An exposed patch of acidic loops is an awkward thing to grip. Its carboxylates are comfortable in water, so a binder that covers them must offer charges or hydrogen bonds in return, while also fitting the nonpolar side chains between them. That is the problem at this site on an acyl-CoA thioester hydrolase of the YbgC/YbaW family from Eubacteriales, here paired with an antibody Fv. All structures and binding effects are computed, and none has been checked by experiment.

Target sequence: MELKAYLHKVQYYETDQMGIVHHSNYIRWFEEARVDYMEQIGADYSIMEQEGYISPVVSINCNYKTVTKFGEYVYIITKLEHFSNAKFSIVYTIVDAATEQVKAIGESKHCFINKDGKIISLKKENKKYFELFSDSIGKETKILLDE

Starting Fv: VH: QVQLPESGPRLVKPSETLSLTCSVSGESLLNIALSWTWIRQHPGKGLEWIGNIYYNGKTQYSPSLKTRLTISIDTSKNQFYLRLNSATAADTAVYYCARFQKYRRRRLSKTYDMDVWGQGTTVTVSS VL: DIVMTQSPLSLPVTPGEPASISCRSSQSLESYYGGANLDWYLQKPGQSPQLLIYLASNRASGVPDRFSGSGSGTYFTLKISRVEAEDVGVYYCMQRKEGLPTFGQGTKVEIK

Co-folded model of the target and the binder:
């Protein structure tokens, strides 16, 4: 199954007086794309949490390349870089939707915990989710333009 | 259907400004998925990219022409323009405007992502 | 700036025979669409260029299946399995990574 890159339209409230996106919003766009990625692979984030499988962010980084302005669109290219029983990492590339110039690059790292906050192994606790993540290792979203 | 006729003076004197218009019909210049482009071809030579303009007025210019080049857009007339200052004989070429569409993976149908080119206009820079 | 280098620059052919044109880029031509940001154009005599192949290997609409493209990274090939008289013209490879297109020098294909 081909995975679709997440499209974000820059909102006025994300920008300063000159219409330049504040750097913190790129992290929020990573989250939007990650949640969308998990939904596409069949591991809906909210459903997993209701079932007791929580995946908090352990660390995140962002390297800013070019400015983004109000009224622009960006694609967030997202890939599941690593997955093991209890941990995974996502890499992100944000590009201008028109020029495809790179705006930012980042990575987030995650673990799985239960409702008590204990680290859990998906292999032991939920074979379905373990297989969904395992099958998705290295899969990167692509820009898919529909007519 | 989309058409991109080029127009402007066919003879330009050295040191003057080469000015061309691309008149777009059949499609709006405001489409985010499109790139509006100038390309030229010197006599007996290959294709050379000049520059792009996008729906929001953002431009990209060939490094070799950047200091002399302005590309602009008029959405009310659905036209985009090329201005090349300080023309020399080396600027003699056929000038094309073109519309480049972003790749469409699921659209292997009909004519979905045909790049569209104008017919070209010859501009001579000579005394 | 990404430099595109074609070989050969001149290719005399006999109708019915295969032909092959290569294109090398100074950088890897990754694509956010899958495949590589490498297109092939044909400019027939007296005409504007027309798209033949996009994303290295996909035929544009209406392009005969005797045309095929292949390659990845920095090296790409256009093949014509059986050249026809209508295939004469100048073939260009083009990359458009980050919206900044550059063309190869062109390969003139003509009947012997």
């Amino acid at each position: 199954m081909e995975l679709k890159a997440y499209l974000h339209k820059v909102q006025y409230y994300e920008t300063d007086q000159m219409g330049i996106v504040h750097h913190s919003n790129y992290i929020r766009w990573f989250e939007e794309a990650r949640v969308d990625y998990m939904e596409q692979i069949g591991a809906d984030y909210s459903i997993m949490e209701q079932e007791g499988y929580i995946s908090p962010v352990v660390s995140i980084n962002c390297n800013y390349k070019t400015v983004t302005k109000f009224g622009e669109y960006v694609y967030i290219i997202t890939k599941l870089e690593h997955f093991s029983n209890a941990k995974f990492s996502i890499v992100y590339t944000i590009v201008d939707a028109a020029t495809e110039q790179v705006k930012a690059i980042g990575e987030s790292k995650h673990c799985f915990i239960n409702k008590d906050g204990k680290i859990i192994s998906l292999k032991k606790e939920n074979k379905k989710y373990f297989e969904l993540f395992s099958d998705s290792i290295g899969k990167e979203t692509k820009i898919l333009l529909d007519e | 259907q989309v058409q991109l006729p080029e127009s402007g003076p066919r003879l330009v004197k050295p040191s003057e400004t080469l000015s061309l218009t691309c008149s777009v019909s059949g499609e709006s210049l405001l489409n985010i998925a499109l790139s509006w482009t100038w390309i030229r071809q010197h006599p007996g030579k290959g294709l050379e990219w000049i520059g792009n303009i996008y729906y929001n007025g953002k431009t990209q210019y060939s490094p070799s022409l950047k200091t002399r080049l302005t590309i602009s857009i008029d959405t009310s007339k659905n036209q985009f323009y090329l201005r090349l200052n300080s023309a020399t004989a080396a600027d003699t070429a056929v000038y094309y405007c073109a519309r480049f569409q972003k790749y469409r993976r699921r659209r292997l149908s009909k004519t979905y992502d045909m790049d569209v080119w104008g017919q070209g206009t010859t501009v001579t820079v000579s005394s | 700036d990404i430099v595109m280098t074609q070989s050969p620059l001149s290719l005399p052919v006999t109708p019915g025979e295969p032909a092959s044109i290569s294109c090398r880029s100074s950088q890897s031509l990754e694509s956010y669409y899958g495949g590589a940001n490498l297109d092939w154009y044909l400019q027939k005599p007296g005409q504007s260029p027309q798209l033949l192949i996009y994303l290295a290997s996909n035929r544009a609409s209406g392009v005969p299946d005797r045309f095929s493209g292949s390659g990845s990274g920095t090296y790409f090939t256009l093949k014509i399995s059986r050249v026809e008289a209508e295939d004469v013209g100048v073939y260009y490879c083009m990359q458009r990574k980050e919206g900044l297109p550059t063309f190869g020098q062109g390969t003139k294909v003509e009947i012997k």

H: and L: mark the binder's heavy and light chains, and unprefixed residues are the target's. Numbering is sequential along each chain.

In the starting model, CDR-H2 rests against A98 and T99, the basic CDR-H3 reaches E2, E100 and the target's C-terminal tail, and CDR-L1 covers I77, V95 and I143.

The first candidate combines H:L108->G with L:Y32->L, and the predicted effect is positive. The leucine in CDR-L1 keeps the tyrosine's packing against I77, V95, E100 and I143, along with its main-chain hydrogen bond to I143. Position H:108, in CDR-H3, has no lasting contact before or after. Elsewhere, H:K58 gains a salt bridge to E72 and H:R106 loses its bridge to E2. Leucine may suit the aliphatic patch, or glycine may relax its loop, but the swaps cannot be credited separately. Both carry forward in the current lead.

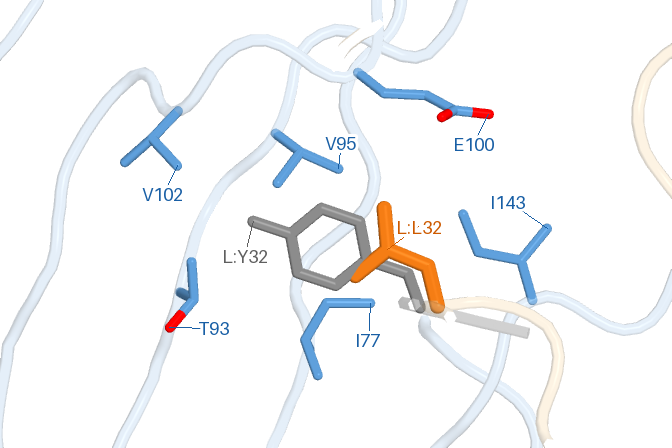
The L:Y32->L swap, with the old side chain in gray, the new one in orange, and target residues including I77, V95, E100 and I143 in blue. The close-ups each come from a single predicted structure, whose polar contacts are dashed; only those that persist from model to model count as bonds in the text.

Pairing H:R105->Y with L:E98->I is predicted to weaken binding greatly. In the current lead, the CDR-H3 arginine forms a salt bridge with E2, and the CDR-L3 glutamate lies against E100 and Q101. The candidate cannot be placed reliably, so its contacts are unknown. Removing a charge pair could be costly, as could putting isoleucine beside polar residues.

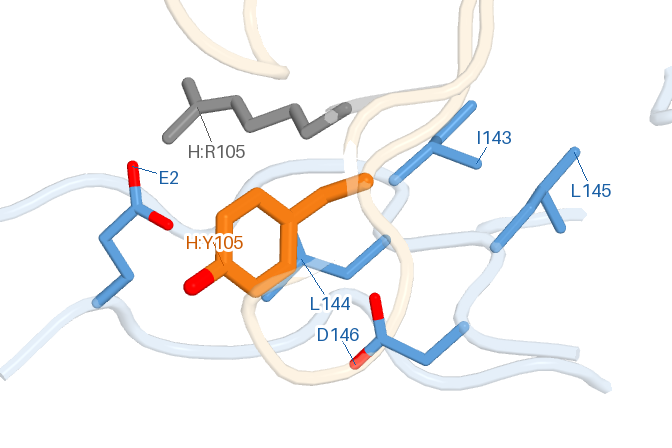
H:R105->Y, with the variant laid onto the earlier pose near E2 and I143 through D146.

With H:Y103->K, predicted affinity is much lower. This CDR-H3 tyrosine only grazes L145, yet the lysine version has no trustworthy binding pose. So slight a contact does not explain the loss. Perhaps another positive charge, in a loop already crowded with them, disturbs its shape.

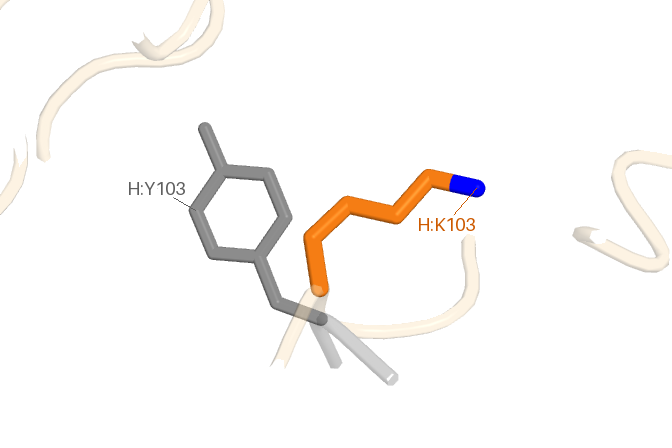
H:Y103->K, with no target residue close enough to be drawn.

The CDR-L1 swap L:G34->V is predicted to be deleterious. Glycine brushes K142, whereas valine finds no stable partner and the Fv shifts. New contacts form with L7, L145 and the Y73 backbone, but H:K102 and H:R104 leave L145, and H:R105 loses E2. The loop may need a backbone conformation that comes most easily to glycine.

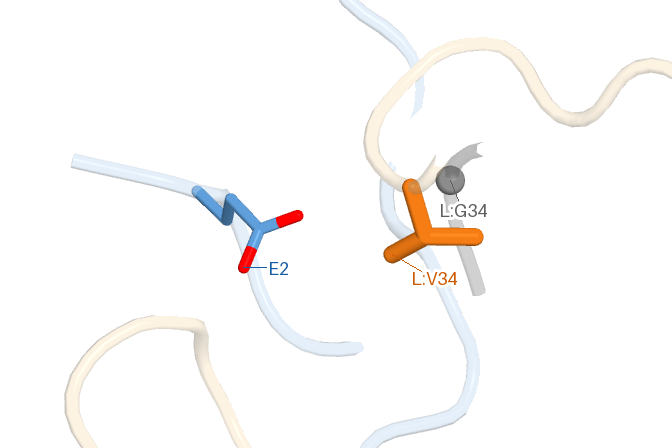
L:G34->V near E2, with the old binder laid onto the new pose.

For H:Y103->E together with L:L32->Q, the predicted effect is strongly negative. The tyrosine's light touch on L145 and the leucine's packing around I77, V95 and I143 give way to a model too uncertain to read. Glutamine would bring a polar amide to a largely hydrocarbon patch, but the CDR-H3 swap could equally be responsible.

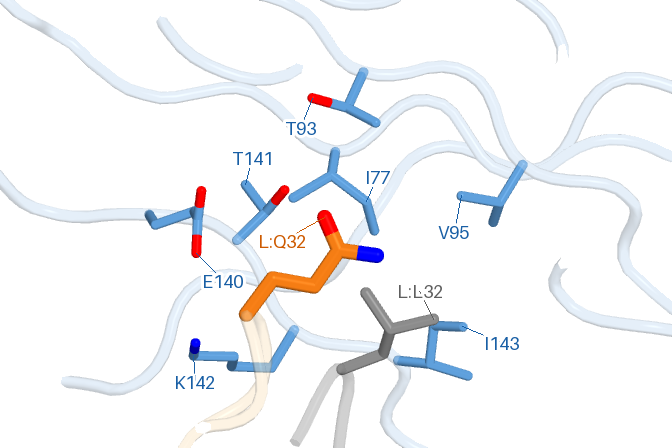
L:L32->Q, with the variant laid onto the earlier pose among residues including I77, V95 and I143.

Reversing a CDR-H3 charge with H:K102->E is predicted to weaken binding sharply. The lysine pairs with E100, hydrogen bonds to the backbone of A97 and A98, and lies against A98 and L145. Glutamate holds only A98, through packing and a main-chain hydrogen bond. The Fv moves, giving CDR-L1 new hydrogen bonds to E100 while H:K58 loses D96 and T99. Repulsion from E100 probably compounds the loss of the lysine's bonds.

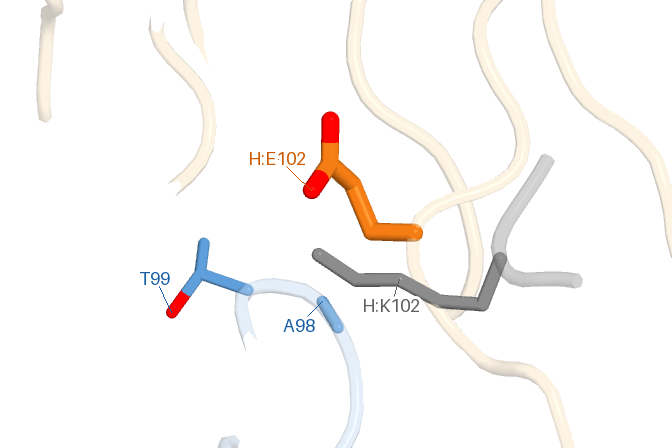
H:K102->E beside A98 and T99, with the old binder laid onto the new pose.

Predicted affinity is lower with H:Y103->L. Leucine skims L145 much as tyrosine does, and the differences appear elsewhere. H:I32 loses Y73, H:R104 loses L145 and H:R105 loses E2, although L:E98 gains a hydrogen bond to the V102 backbone. Taken with the charged replacements, this suggests that the tyrosine helps organize CDR-H3, a job that leucine only partly fills.

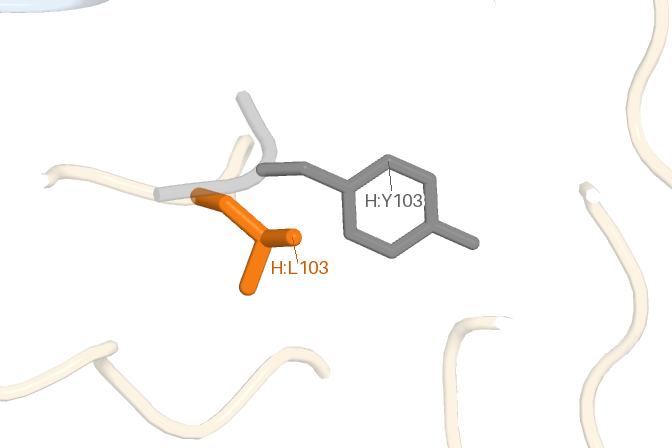
H:Y103->L, with no target residue near enough to show.

The candidate carrying H:R107->G and L:L32->W is predicted to be strongly deleterious. Glycine removes a CDR-H3 salt bridge to D146, and the bridge from H:R105 to E2 also disappears. Tryptophan stays on I77, V95 and I143, keeps the main-chain hydrogen bond, and trades E100 for T93. The lost charge pairs look the likelier cause, though this candidate alone cannot separate the swaps.

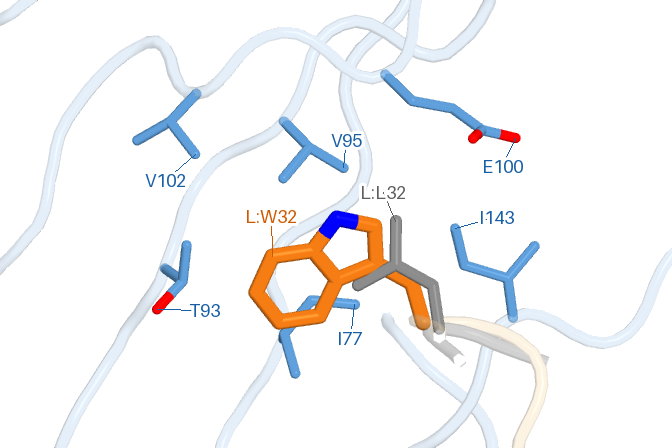
L:L32->W among I77, T93, V95, E100, V102 and I143.

In CDR-H2, H:Y54->Q has a large negative predicted effect. The tyrosine rests on A98 and T99, and with glutamine no dependable pose emerges. A broad, rigid ring plausibly covers these small residues in a way that a flexible polar side chain cannot.

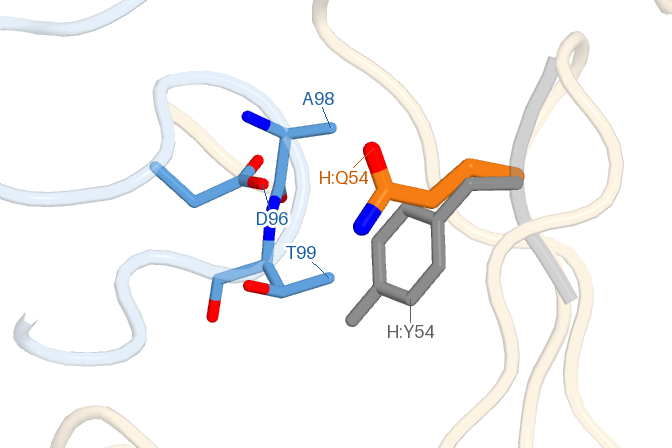
H:Y54->Q, with the variant laid onto the earlier pose beside D96, A98 and T99.

H:K102->R leaves predicted affinity far lower. Arginine still touches A98, but it reproduces neither the salt bridge to E100, the backbone hydrogen bonds nor the contact with L145. Since both glutamate and arginine fare badly, charge alone seems insufficient. Lysine's compact ammonium group probably fits where the wider guanidinium does not.

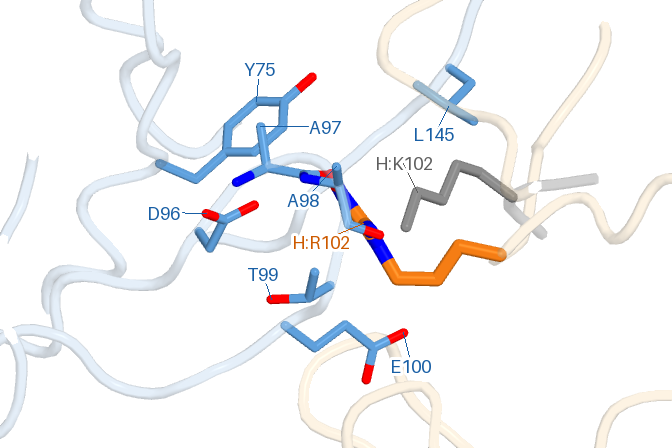
H:K102->R with Y75, D96 through E100, and L145.

The swap L:G34->A is predicted to weaken binding substantially. In place of glycine's faint contact with K142, alanine sits against E2, and H:R105 loses its salt bridge to that residue. Valine costs the same bridge, so a side chain here may interfere with the arrangement around E2. The contacts do not explain why the smaller alanine does more harm.

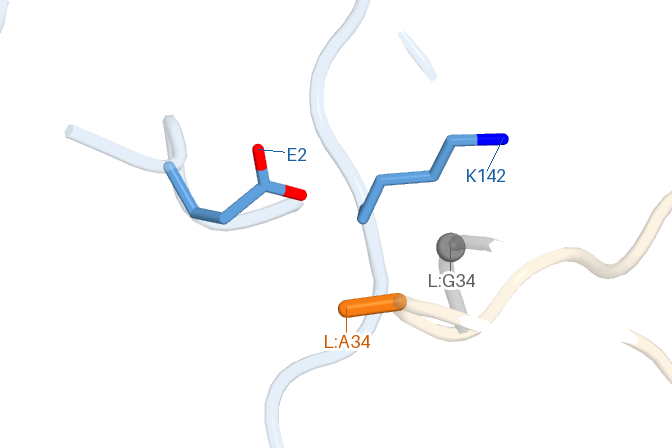
L:G34->A with E2 and K142.

When H:Y55->M accompanies H:K110->P, the predicted effect is heavily negative. Methionine gives up the CDR-H2 tyrosine's contact with A98. In CDR-H3, a lysine that scarcely reaches E147 becomes a proline lying on A97 and A98. The pose changes, bringing H:Y103 onto Y73 and A98 and taking H:Y54 off A98 and T99. Either the missing ring or proline's constrained backbone might drive this rearrangement.

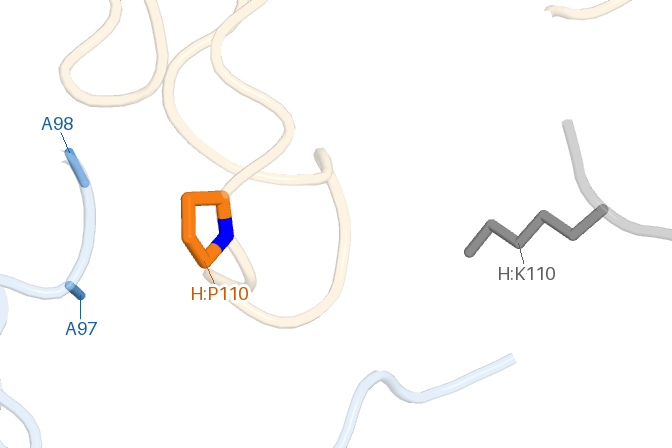
H:K110->P beside A97 and A98, with the old binder laid onto the new pose.

On its own, L:L32->W is predicted to be neutral, and the current lead keeps leucine. Tryptophan again exchanges E100 for T93 while preserving the nonpolar packing and the main-chain bond to I143, so the patch appears to have room for a large ring. This also points to H:R107->G as the main liability in the earlier pair.

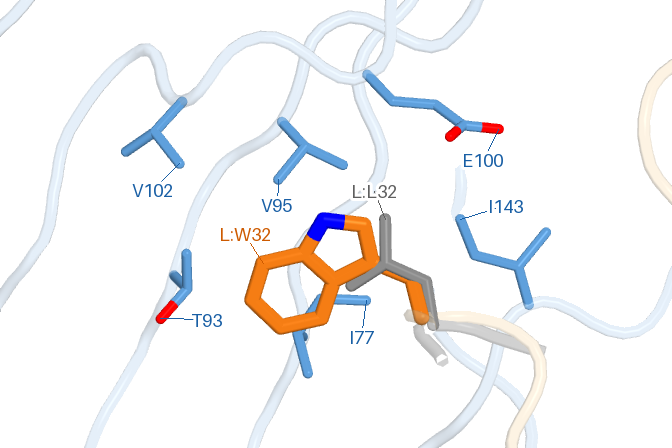
L:L32->W as a single swap, with I77, T93, V95, E100, V102 and I143.

Predicted affinity is much lower after H:K58->Y. This CDR-H2 lysine bridges E72 and D96 and leans on T99, despite the like charge of K103 nearby. Tyrosine would relieve that repulsion but cannot form salt bridges, and the candidate's placement is uncertain. The acidic partners seem to matter more than the basic neighbor.

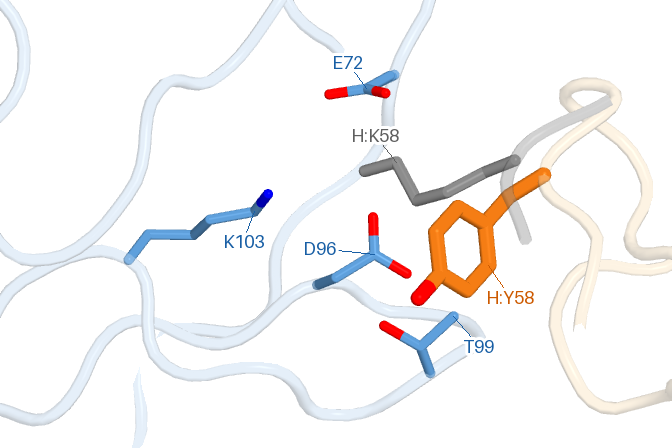
H:K58->Y with E72, D96, T99 and K103.

L:Y33->I, in CDR-L1, is predicted to be highly deleterious. Tyrosine hydrogen bonds to E100 and fits against E100 and I143, whereas isoleucine meets K142 in a shifted pose. The heavy chain picks up contacts with Y73, A97 and L145, but H:K102 loses both E100 and L145, and H:Q60 leaves T99. The tyrosine may help hold E100 where both chains can engage it, which a shorter side chain with no hydroxyl would struggle to do.

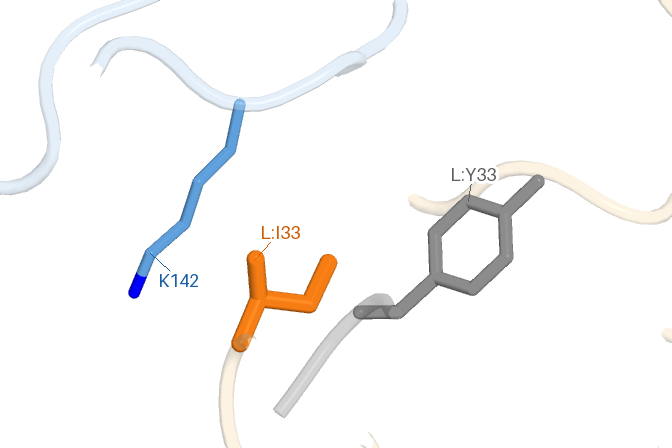
L:Y33->I near K142, with the old binder laid onto the new pose.

L:P101->I, in CDR-L3, is predicted to strengthen binding, and this candidate becomes the current lead. Neither residue makes a persistent target contact. The one new feature, L:E30 approaching the like-charged E140, would not be expected to help, so the contacts do not explain the gain. An indirect effect on loop shape or on packing between the chains is possible.

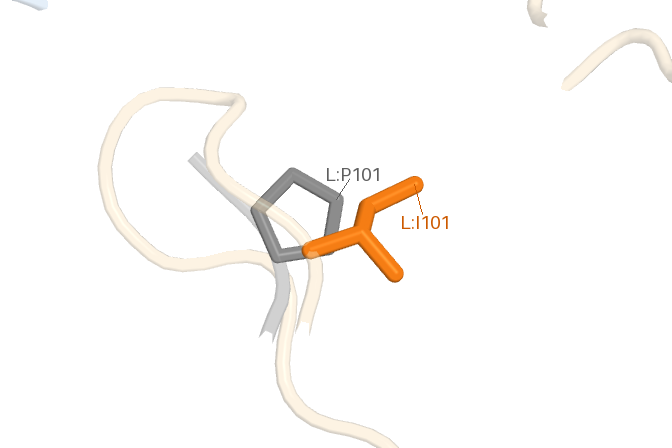
L:P101->I, with no target residue within drawing range.

The best design overall carries H:L108->G, L:Y32->L and L:P101->I. Its predicted affinity is much higher than that of the starting Fv, and its interface is modeled with confidence.

Final Fv: VH: QVQLPESGPRLVKPSETLSLTCSVSGESLLNIALSWTWIRQHPGKGLEWIGNIYYNGKTQYSPSLKTRLTISIDTSKNQFYLRLNSATAADTAVYYCARFQKYRRRRGSKTYDMDVWGQGTTVTVSS VL: DIVMTQSPLSLPVTPGEPASISCRSSQSLESLYGGANLDWYLQKPGQSPQLLIYLASNRASGVPDRFSGSGSGTYFTLKISRVEAEDVGVYYCMQRKEGLITFGQGTKVEIK

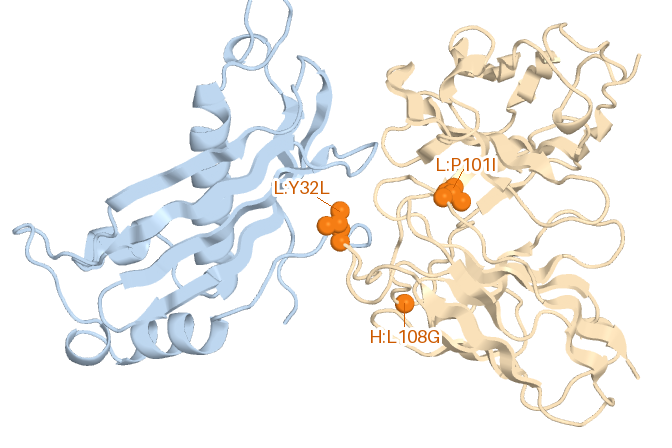
The whole final complex, with the target in pale blue, the binder in pale orange, and side chains that differ from the start as orange spheres.

The predictions favor a binder that surrounds the stretch from D96 to E100 with closely matched chemistry. That means lysine at H:102 for E100 and the neighboring backbone, lysine at H:58 for E72 and D96, an aromatic ring at H:54 over A98 and T99, and tyrosine at L:33 to hydrogen bond with E100. Beside this core, the patch of I77, V95 and I143 suits a hydrophobic residue at L:32, with leucine and tryptophan about equal. Arginines at H:105 and H:107, facing E2 and the acidic tail, look worth keeping, though the evidence comes from paired swaps.

The models also favor keeping tyrosine at H:103 and glycine at L:34, however little these touch the target. They disfavor removing the core's salt bridges or rings, and treating arginine as a stand-in for lysine at H:102. The predicted gains come with that core intact, from candidates that adjust the nonpolar contact or loop positions away from the target surface.